# Nanobody substitutions against a barstar domain protein

The target is a barstar (barnase inhibitor) domain-containing protein from Pseudonocardia.

Target sequence: MTVQSIGLQCSPRDAGQVADTARQCGARVARVDGPRDRQAFYRAVAAQLDVPDWFGHNLDALRDVLTDLSWLPAGEVVLIWDDPAALAPADPEGHDRLLDVLADAAAASGTGERPLRVVLTGRI

Starting nanobody, numbered sequentially along the chain: EVQLVESGGGLVQPGRSLTLSCAASGFNVFFNTVGWYRQAPGKQRELVAAIFFGFTDYADSVKGRFTISRDNAKNSIYLQMNSLRPEDTALYYCAIPGYRYYRRSGLGSPEYWGQGTQVTVSS

Predicted structure:
């Protein structure tokens, strides 16, 4: 199954391959590896994107963070969510909502100074 | 704003080759999936080929004959069409697939389209 939009897509490559390729093209890479719940997802995003301490761990705050990114240098930001399916057994609504937020944020960022691209790897 | 401009179509005899080009602006082709679609008269549009991070996917009907490629410096994608058949006659579009098919559905309607370039394969 392929999930695709401007700024959000699936890849059959593993997360490491996508990360290496993105870095070689000058992008900042953030990896979110198989979180099993939303809090693990939020913590990974915060750590990987150096999100300021004020980040609330909720969907609205996540959308705000991903559409801002002003604390990072200008350039492409590639967020790789490996194995999104790992979250679905415990929180299928969270899985779907996170995908929607990521797709919206990526689409909204397309013309900014820090365009966000989201790549899904592994089991979606 | 996102724009996609196709060129390179034409009238050719069966067995000949054509190369289609798609110049993109408003987004980076390397970091996004971009695809070629085609619509023959009286038929629905279908995905022909897609490219993402160098990975390619092709419709079964064109595998081995068509090759999609990308030039990151020109922010462009190409479709090399070899061994053309009358069945390949269609209006060809460069497009970005829609985002709502992340579960089990096929690709959705493309969110952004070019105007298309006509390919006609006839004796």
């Amino acid at each position: 199954m392929t999930v695709q939009s401007i700024g959000l897509q699936c890849s059959p490559r593993d997360a490491g391959q996508v990360a290496d390729t993105a870095r070689q093209c000058g992008a900042r890479v953030a990896r979110v590896d198989g979180p099993r719940d939303r809090q693990a997802f939020y913590r990974a995003v915060a750590a990987q994107l150096d999100v300021p301490d004020w980040f609330g761990h909720n969907l609205d705050a996540l959308r705000d963070v991903l559409t801002d990114l002003s604390w990072l240098p200008a350039g492409e930001v590639v967020l790789i969510w490996d194995d999104p399916a790992a979250l679905a057994p415990a929180d299928p609504e969270g899985h779907d909502r996170l995908l929607d937020v990521l797709a919206d944020a990526a689409a909204a960022s397309g013309t900014g100074e820090r365009p966000l691209r989201v790549v899904l790897t592994g089991r979606i | 704003e996102v724009q996609l401009v196709e060129s390179g179509g034409g009238l050719v005899q069966p067995g000949r080759s054509l190369t289609l080009s798609c110049a993109a602006s408003g987004f980076n082709v390397f970091f996004n999936t971009v695809g070629w679609y085609r619509q023959a008269p009286g038929k629905q549009r279908e995905l022909v080929a897609a490219i993402f991070f160098g990975f390619t996917d092709y419709a079964d009907s064109v595998k081995g004959r068509f090759t999609i490629s990308r030039d990151n410096a020109k922010n462009s994608i190409y479709l090399q069409m070899n061994s053309l058949r009358p069945e390949d006659t269609a209006l060809y579009y460069c497009a970005i697939p829609g985002y709502r098919y992340y579960r089990r559905s096929g690709l959705g309607s493309p969110e952004y389209w070019g105007q298309g370039t006509q390919v006609t394969v006839s004796s």

All structures and outcomes here are a model's predictions, plausible but untested by experiment.

## 1. What do F31M, Y99N and S105I do to the starting design?

The candidate is far less likely to bind, by the model, so the starting design remains the parent. There, binder F31 packs against target A27, E76, V78 and R117, binder Y99 meets target A103, and binder S105 has no lasting contact. The candidate cannot be placed reliably. Losing the aromatic rings may remove useful packing, though the three effects cannot be separated.

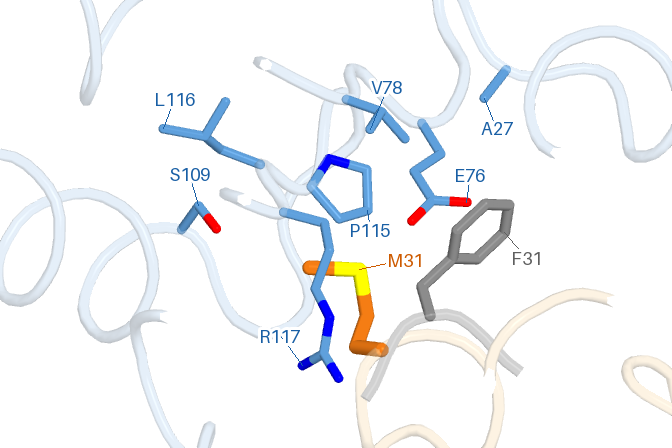
F31M near target A27, E76, V78 and R117, with the old side chain gray, the new one orange and target residues blue. Each close-up shows one of several predicted models, with close polar atoms joined by dashes; the description keeps to bonds found in a majority of the models.

## 2. How does the nanobody fare with F53L, G54L and R100V?

Predicted affinity is higher, and this candidate becomes the parent. In CDR2, binder position 53 moves its packing from target V18 and T21 to T21 and A22. Binder G54 has no steady partner, whereas L54 reaches target T21 and C25. Adjacent leucines plausibly suit the largely nonpolar face of this target helix.

The gain comes despite two losses: R100V removes a salt bridge to target D96, and binder F52 no longer rests on target S11.

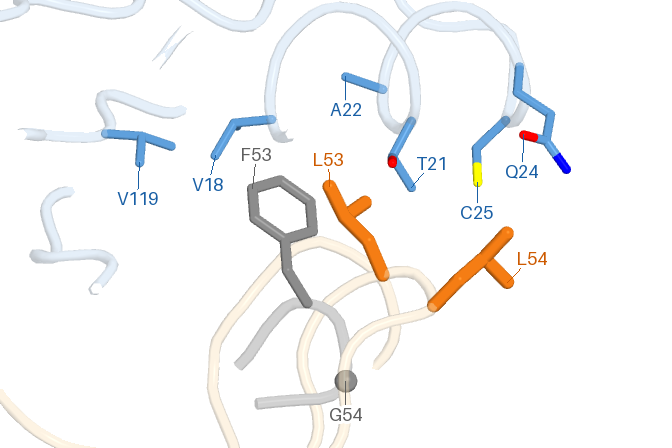
F53L and G54L beside target V18, T21, A22, Q24 and C25.

## 3. What follows from L53R, E111N and Y112W?

The set is predicted to be strongly deleterious and is dropped. In the parent, binder L53 lies against target T21 and A22, binder E111 hydrogen-bonds to target S5, and binder Y112 covers target I6. No dependable pose emerges for the candidate. A charged arginine on the nonpolar helix face is one possible cause, although both CDR3 substitutions also alter contacting residues.

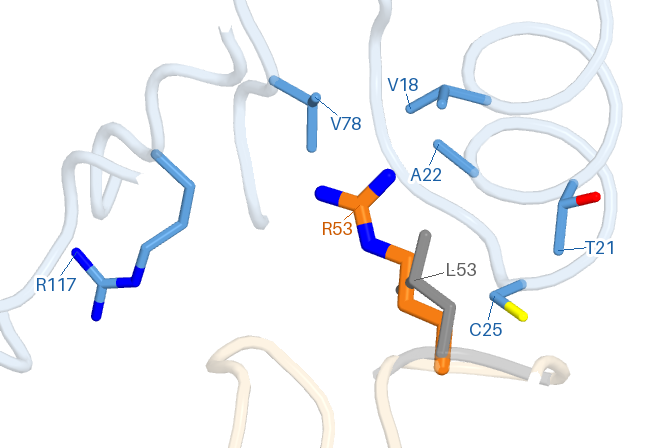
L53R laid onto the parent's pose, near target T21, A22 and C25.

## 4. Do F52L, Y99A and Y102F help or hurt?

Predicted affinity is much lower, and the parent stays. Its F52 contacts target Q9 and V119, its Y99 contacts target L8, L99 and L120, and its Y102 contacts target C10. The new contacts are unknown because the candidate's placement is uncertain. Each substitution trims a side chain, which may leave too little surface against the target's strands.

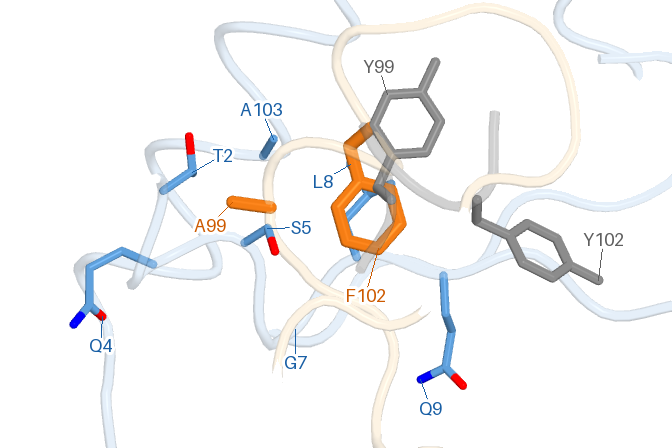
Y102F and Y99A overlaid on the parent's pose, with target Q4, S5, L8, Q9 and A103.

## 5. What is the effect of F30L, G98A and Y99S?

The candidate is superior by the score, and all three substitutions pass into the new parent. Binder L30 keeps the contact that F30 makes with target C25, and binder L53 now reaches C25 too. In CDR3, G98A gives up a faint touch on target S5, while Y99S trades packing on target L8, L99 and L120 for a light brush with Q4 and L8.

The binder also loses packing from F31 to target R117 and from Y112 to target I6, along with N32's hydrogen bond to the target G7 backbone. A better fit around target C25 may compensate, but the contacts alone do not explain the gain.

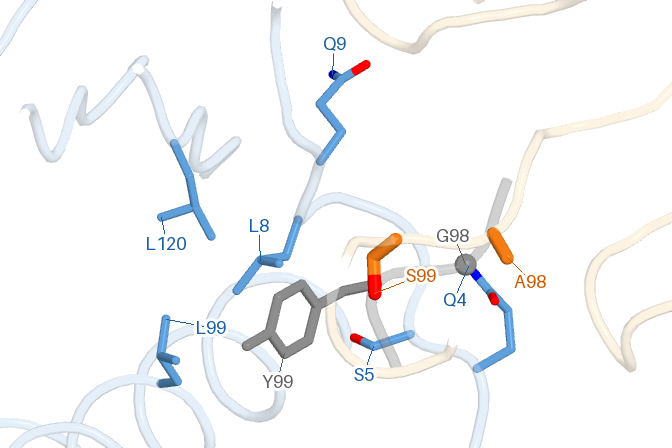
Y99S and G98A with target Q4, S5, L8, L99 and L120.

## 6. How do N28H, T33L and F55Y compare with the parent?

They make binding far less likely, by the model, and are not kept. In the parent, binder N28 hydrogen-bonds to target E76, binder T33 bonds to target Q9 through backbone and side chain, and binder F55 lies on target R13, Q17, V18 and T21. The candidate has no trustworthy pose. Leucine cannot replace threonine's hydroxyl bond, and tyrosine's added hydroxyl may fit poorly against the helix.

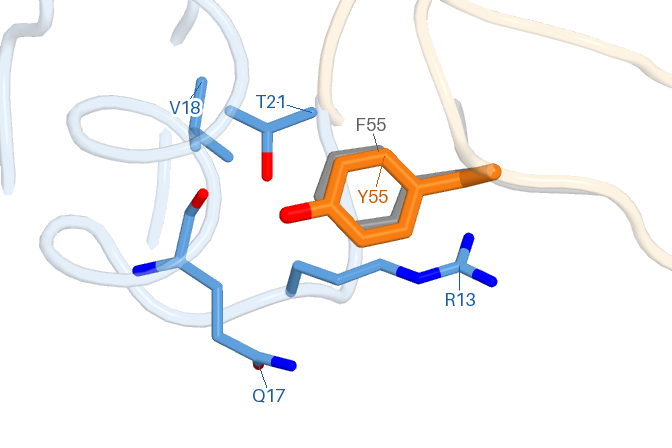
F55Y superimposed on the parent's pose, beside target R13, Q17, V18 and T21.

## 7. What happens with L30F, L54G and E111T?

The result is far inferior by the score, so the parent stands. Binder F30 still meets target C25, but L54G removes packing on target T21, Q24 and C25. Binder T111 grazes target S5, where E111 has no steady contact.

Binder F31 and L53 also lose target C25, and binder N28 loses its bond to target E76, although binder Y112 regains target I6. The pattern suggests that nonpolar side chains around C25 support one another, without isolating any substitution.

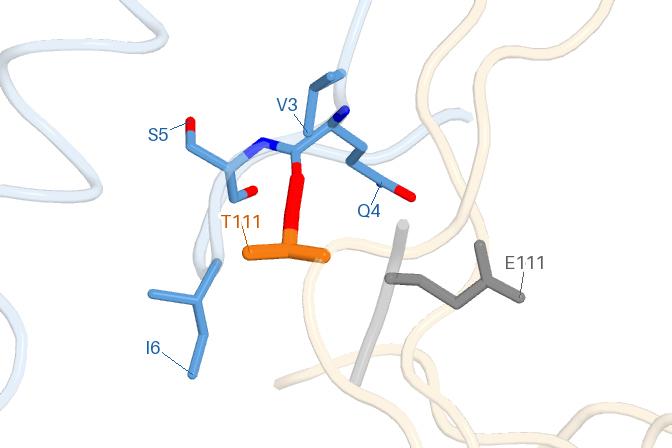
E111T near target V3, Q4, S5 and I6.

## 8. How does CDR1 respond to L30I, F31R and N32F?

Predicted affinity falls sharply, and the substitutions are discarded. The parent's L30 touches target C25, its F31 sits against target C25, A27, E76 and V78, and its N32 skims target I6, G7, Q9 and R117. The model cannot settle on a new pose. Despite the nearby acidic E76, arginine may suit this mostly nonpolar patch poorly, and a ring at binder position 32 may crowd it.

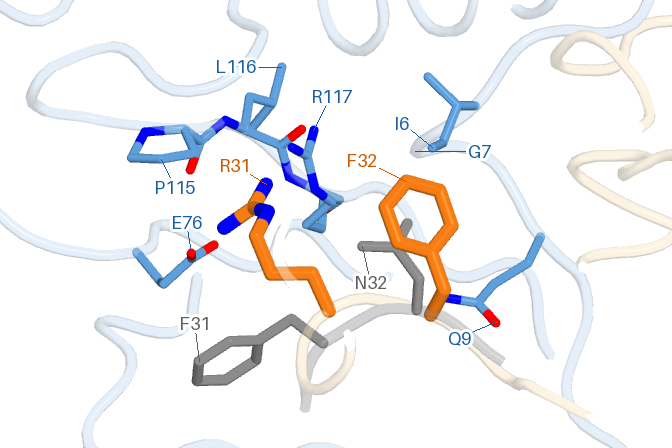
F31R and N32F laid onto the parent's pose, near target I6, Q9, E76 and R117.

## 9. What comes of F52Q, S99T and Y102Q?

Together they are predicted to be strongly deleterious, leaving the parent unchanged. F52Q exchanges packing on target Q9 and V119 for hydrogen bonds to Q9 and the C10 backbone. S99T firms up a light contact with target L8, and binder position 102 has no steady partner either way.

New hydrogen bonds need not be a gain. Polar groups must shed water to form them, and here they may not repay the loss of the ring.

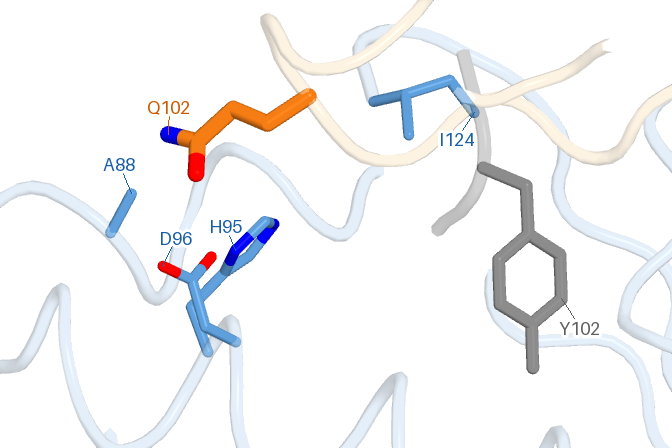
Y102Q with the parent laid onto the new pose, showing target A88, H95, D96 and I124.

## 10. Where do L30F, F52P and V100S lead?

The candidate is much less likely to bind, by the model, and is set aside. In the parent, binder L30 meets target C25, binder F52 meets target Q9 and V119, and binder V100 meets target C10. The candidate's contacts cannot be assigned with confidence. Proline removes the ring and may distort the start of CDR2, while serine offers less nonpolar surface than valine.

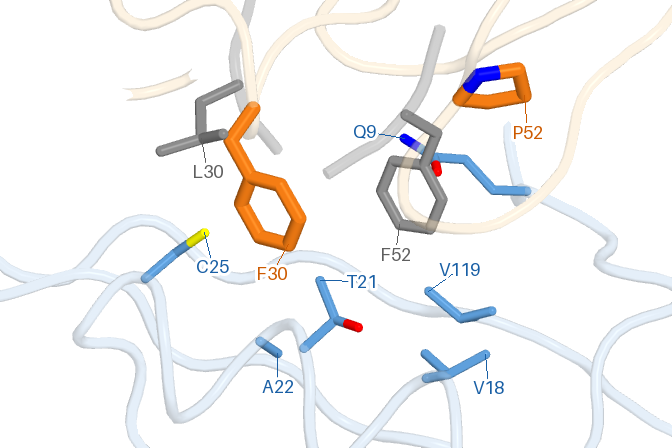
L30F and F52P with target Q9, T21, C25 and V119.

## 11. What do F31N, N32D and P110A change?

Predicted affinity is far lower, so none is retained. Binder F31 covers target C25, A27, E76 and V78 in the parent, whereas binder N32 makes only glancing contacts and binder P110 just reaches target Q4. No convincing pose is found. Asparagine is probably too small and polar to replace the ring, though the other substitutions may contribute.

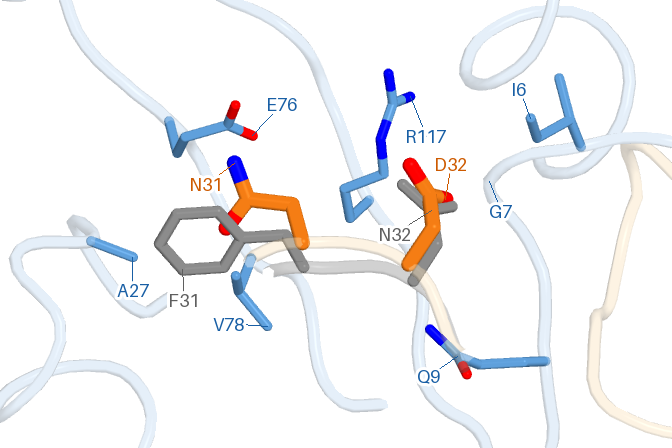
F31N and N32D overlaid on the parent's pose, with target Q9, A27, E76 and V78.

## 12. How do F31W, N32G and S99M perform?

The candidate is inferior by the score and does not replace the parent. Binder W31 keeps the phenylalanine's partners and adds packing on target R117, a hydrogen bond to target E76 and a backbone bond to target Q9. Binder G32 and M99 remain marginal, brushing target Q9 and L8 respectively.

However, the pose shifts and binder N28 loses its bond to target E76. The larger ring or the more flexible glycine may disturb the loop's fit.

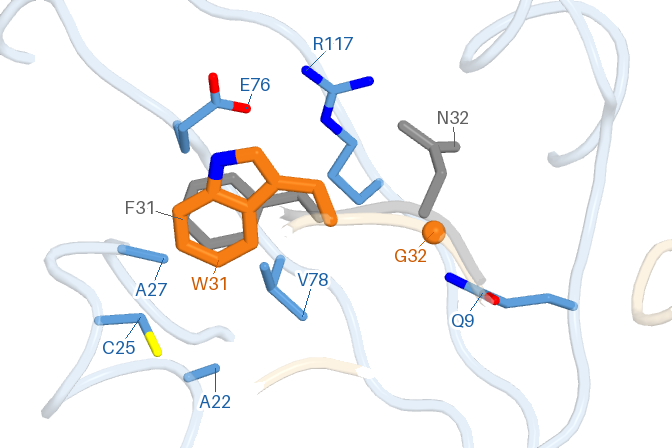
F31W and N32G near target Q9, C25, E76, V78 and R117.

## 13. What results from F55N, Y101R and Y102F?

This combination is predicted to be highly deleterious, and the parent is kept. Binder F55 rests on target R13, Q17, V18 and T21, while binder Y101 and Y102 have no stable target contacts. The candidate's pose is unresolved. Loss of the F55 ring is the simplest explanation, but an indirect effect on CDR3 shape is possible.

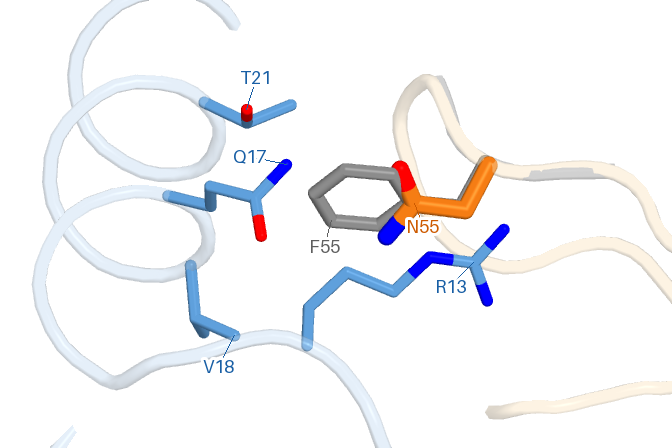
F55N placed on the parent's pose, beside target R13, Q17, V18 and T21.

## 14. Do T56P, D57N and P97D raise or lower predicted affinity?

They lower it greatly and are not carried forward. The parent holds target R13 through a backbone hydrogen bond from T56 and a salt bridge from D57. Binder P56 only grazes R13, and the neutral N57 loses contact. Binder D97 brushes target Q9, where P97 has no steady partner, and binder E111 gains a hydrogen bond to target S5. Releasing the positively charged R13 probably outweighs these additions.

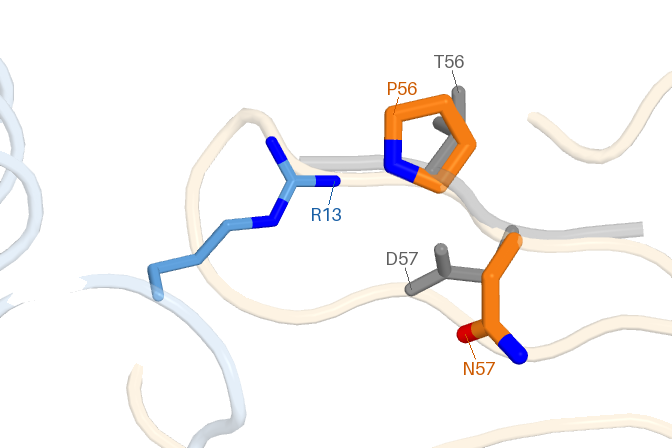
T56P and D57N beside target R13.

## 15. What difference do L53M, F55Q and Y102Q make?

The candidate is far inferior by the score and is dropped. The parent's L53 packs against target T21, A22 and C25, its F55 spans target R13, Q17, V18 and T21, and its Y102 has no regular partner. No reliable complex is predicted. Flexible methionine and polar glutamine may cover the helix less snugly than leucine and phenylalanine.

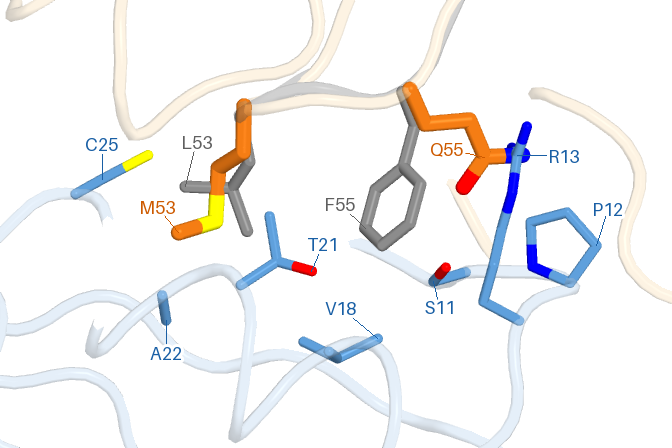
F55Q and L53M laid onto the parent's pose, near target R13, V18, T21, A22 and C25.

## 16. How does the design fare with G26V, N28G and F52S?

Binding is far less likely, by the model, and the parent remains. Its G26 lightly touches target T111, its N28 bonds to target E76, and its F52 lies on target Q9 and V119. The candidate's position is uncertain. Glycine has no side chain to offer E76, and serine is probably too small to fill the ring's space.

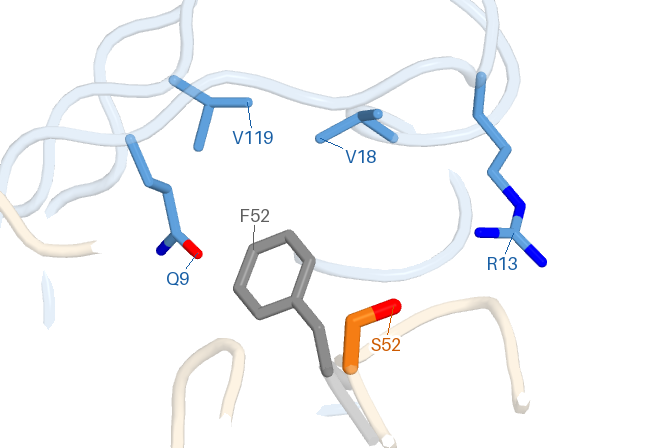
F52S overlaid on the parent's pose, with target Q9, R13, V18 and V119.

## 17. What happens when F31W, D57L and Y112I are combined?

Predicted affinity is much lower, so the set is rejected. Binder W31 retains the packing of F31, adding target R117 and a backbone bond to target Q9. D57L removes the salt bridge to target R13, and Y112I loses faint contacts with target Q4 and I6.

The pose moves, binder G26 gains a backbone-to-backbone bond with target Q4, and binder N28 loses target E76. Both W31 candidates shift and lose that bond, hinting that tryptophan displaces the loop.

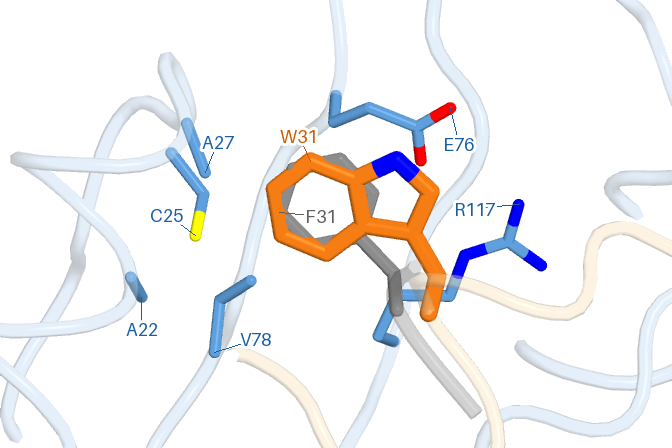
F31W among target C25, A27, E76, V78 and R117.

## 18. What is the effect of N28Y, N32T and F55Y?

They are predicted to be strongly deleterious, and the parent stands. They replace binder N28, which bonds to target E76, the lightly contacting binder N32, and binder F55, which covers target R13 and the adjoining helix. The new pose is unreliable. Both F55Y candidates also replace N28, so neither position can take the blame alone.

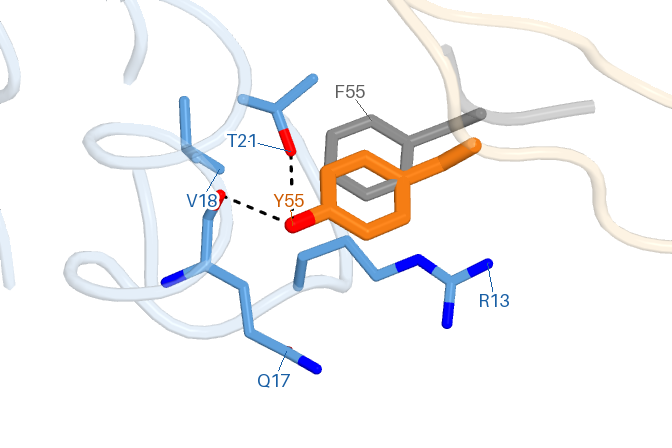
F55Y near target R13, Q17, V18 and T21.

## The overall best design

Candidate 5 is the best, with predicted affinity far higher than the starting design's. It carries F53L, G54L and R100V from candidate 2, plus F30L, G98A and Y99S.

Final sequence: EVQLVESGGGLVQPGRSLTLSCAASGFNVLFNTVGWYRQAPGKQRELVAAIFLLFTDYADSVKGRFTISRDNAKNSIYLQMNSLRPEDTALYYCAIPASVYYRRSGLGSPEYWGQGTQVTVSS

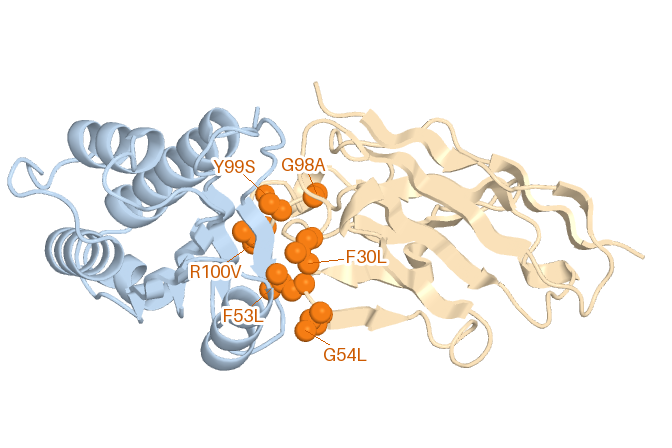
The whole final complex, with the target pale blue, the binder pale orange and side chains that differ from the start as orange spheres.

## What this target wants from a binder

The predictions favor an interface carried mainly by CDR1 and CDR2. Because substitutions come in groups, the preferences at single positions are inferences.

Nonpolar packing forms the center. Binder leucines 30, 53 and 54 gather around target C25, with the latter two extending along the helix to T21. Phenylalanine is favored at binder position 31 against target C25, A27, E76 and V78, at 52 against target Q9 and V119, and at 55 against target R13, Q17, V18 and T21. Binder F27 and I96 add packing on target I6, and binder V100 on target C10.

Matched polar groups complete the site: binder N28 with target E76, binder T33 with target Q9, and the binder's T56 backbone and acidic D57 with target R13. CDR3 can do without R100's salt bridge and Y99's ring.

The predictions disfavor combinations that shrink the three phenylalanines or make them polar, enlarge F31, put charge at binder position 53, strip away L54, or break the bonds to target R13 and E76. Extra contacts appear to be worth little when they unsettle this arrangement.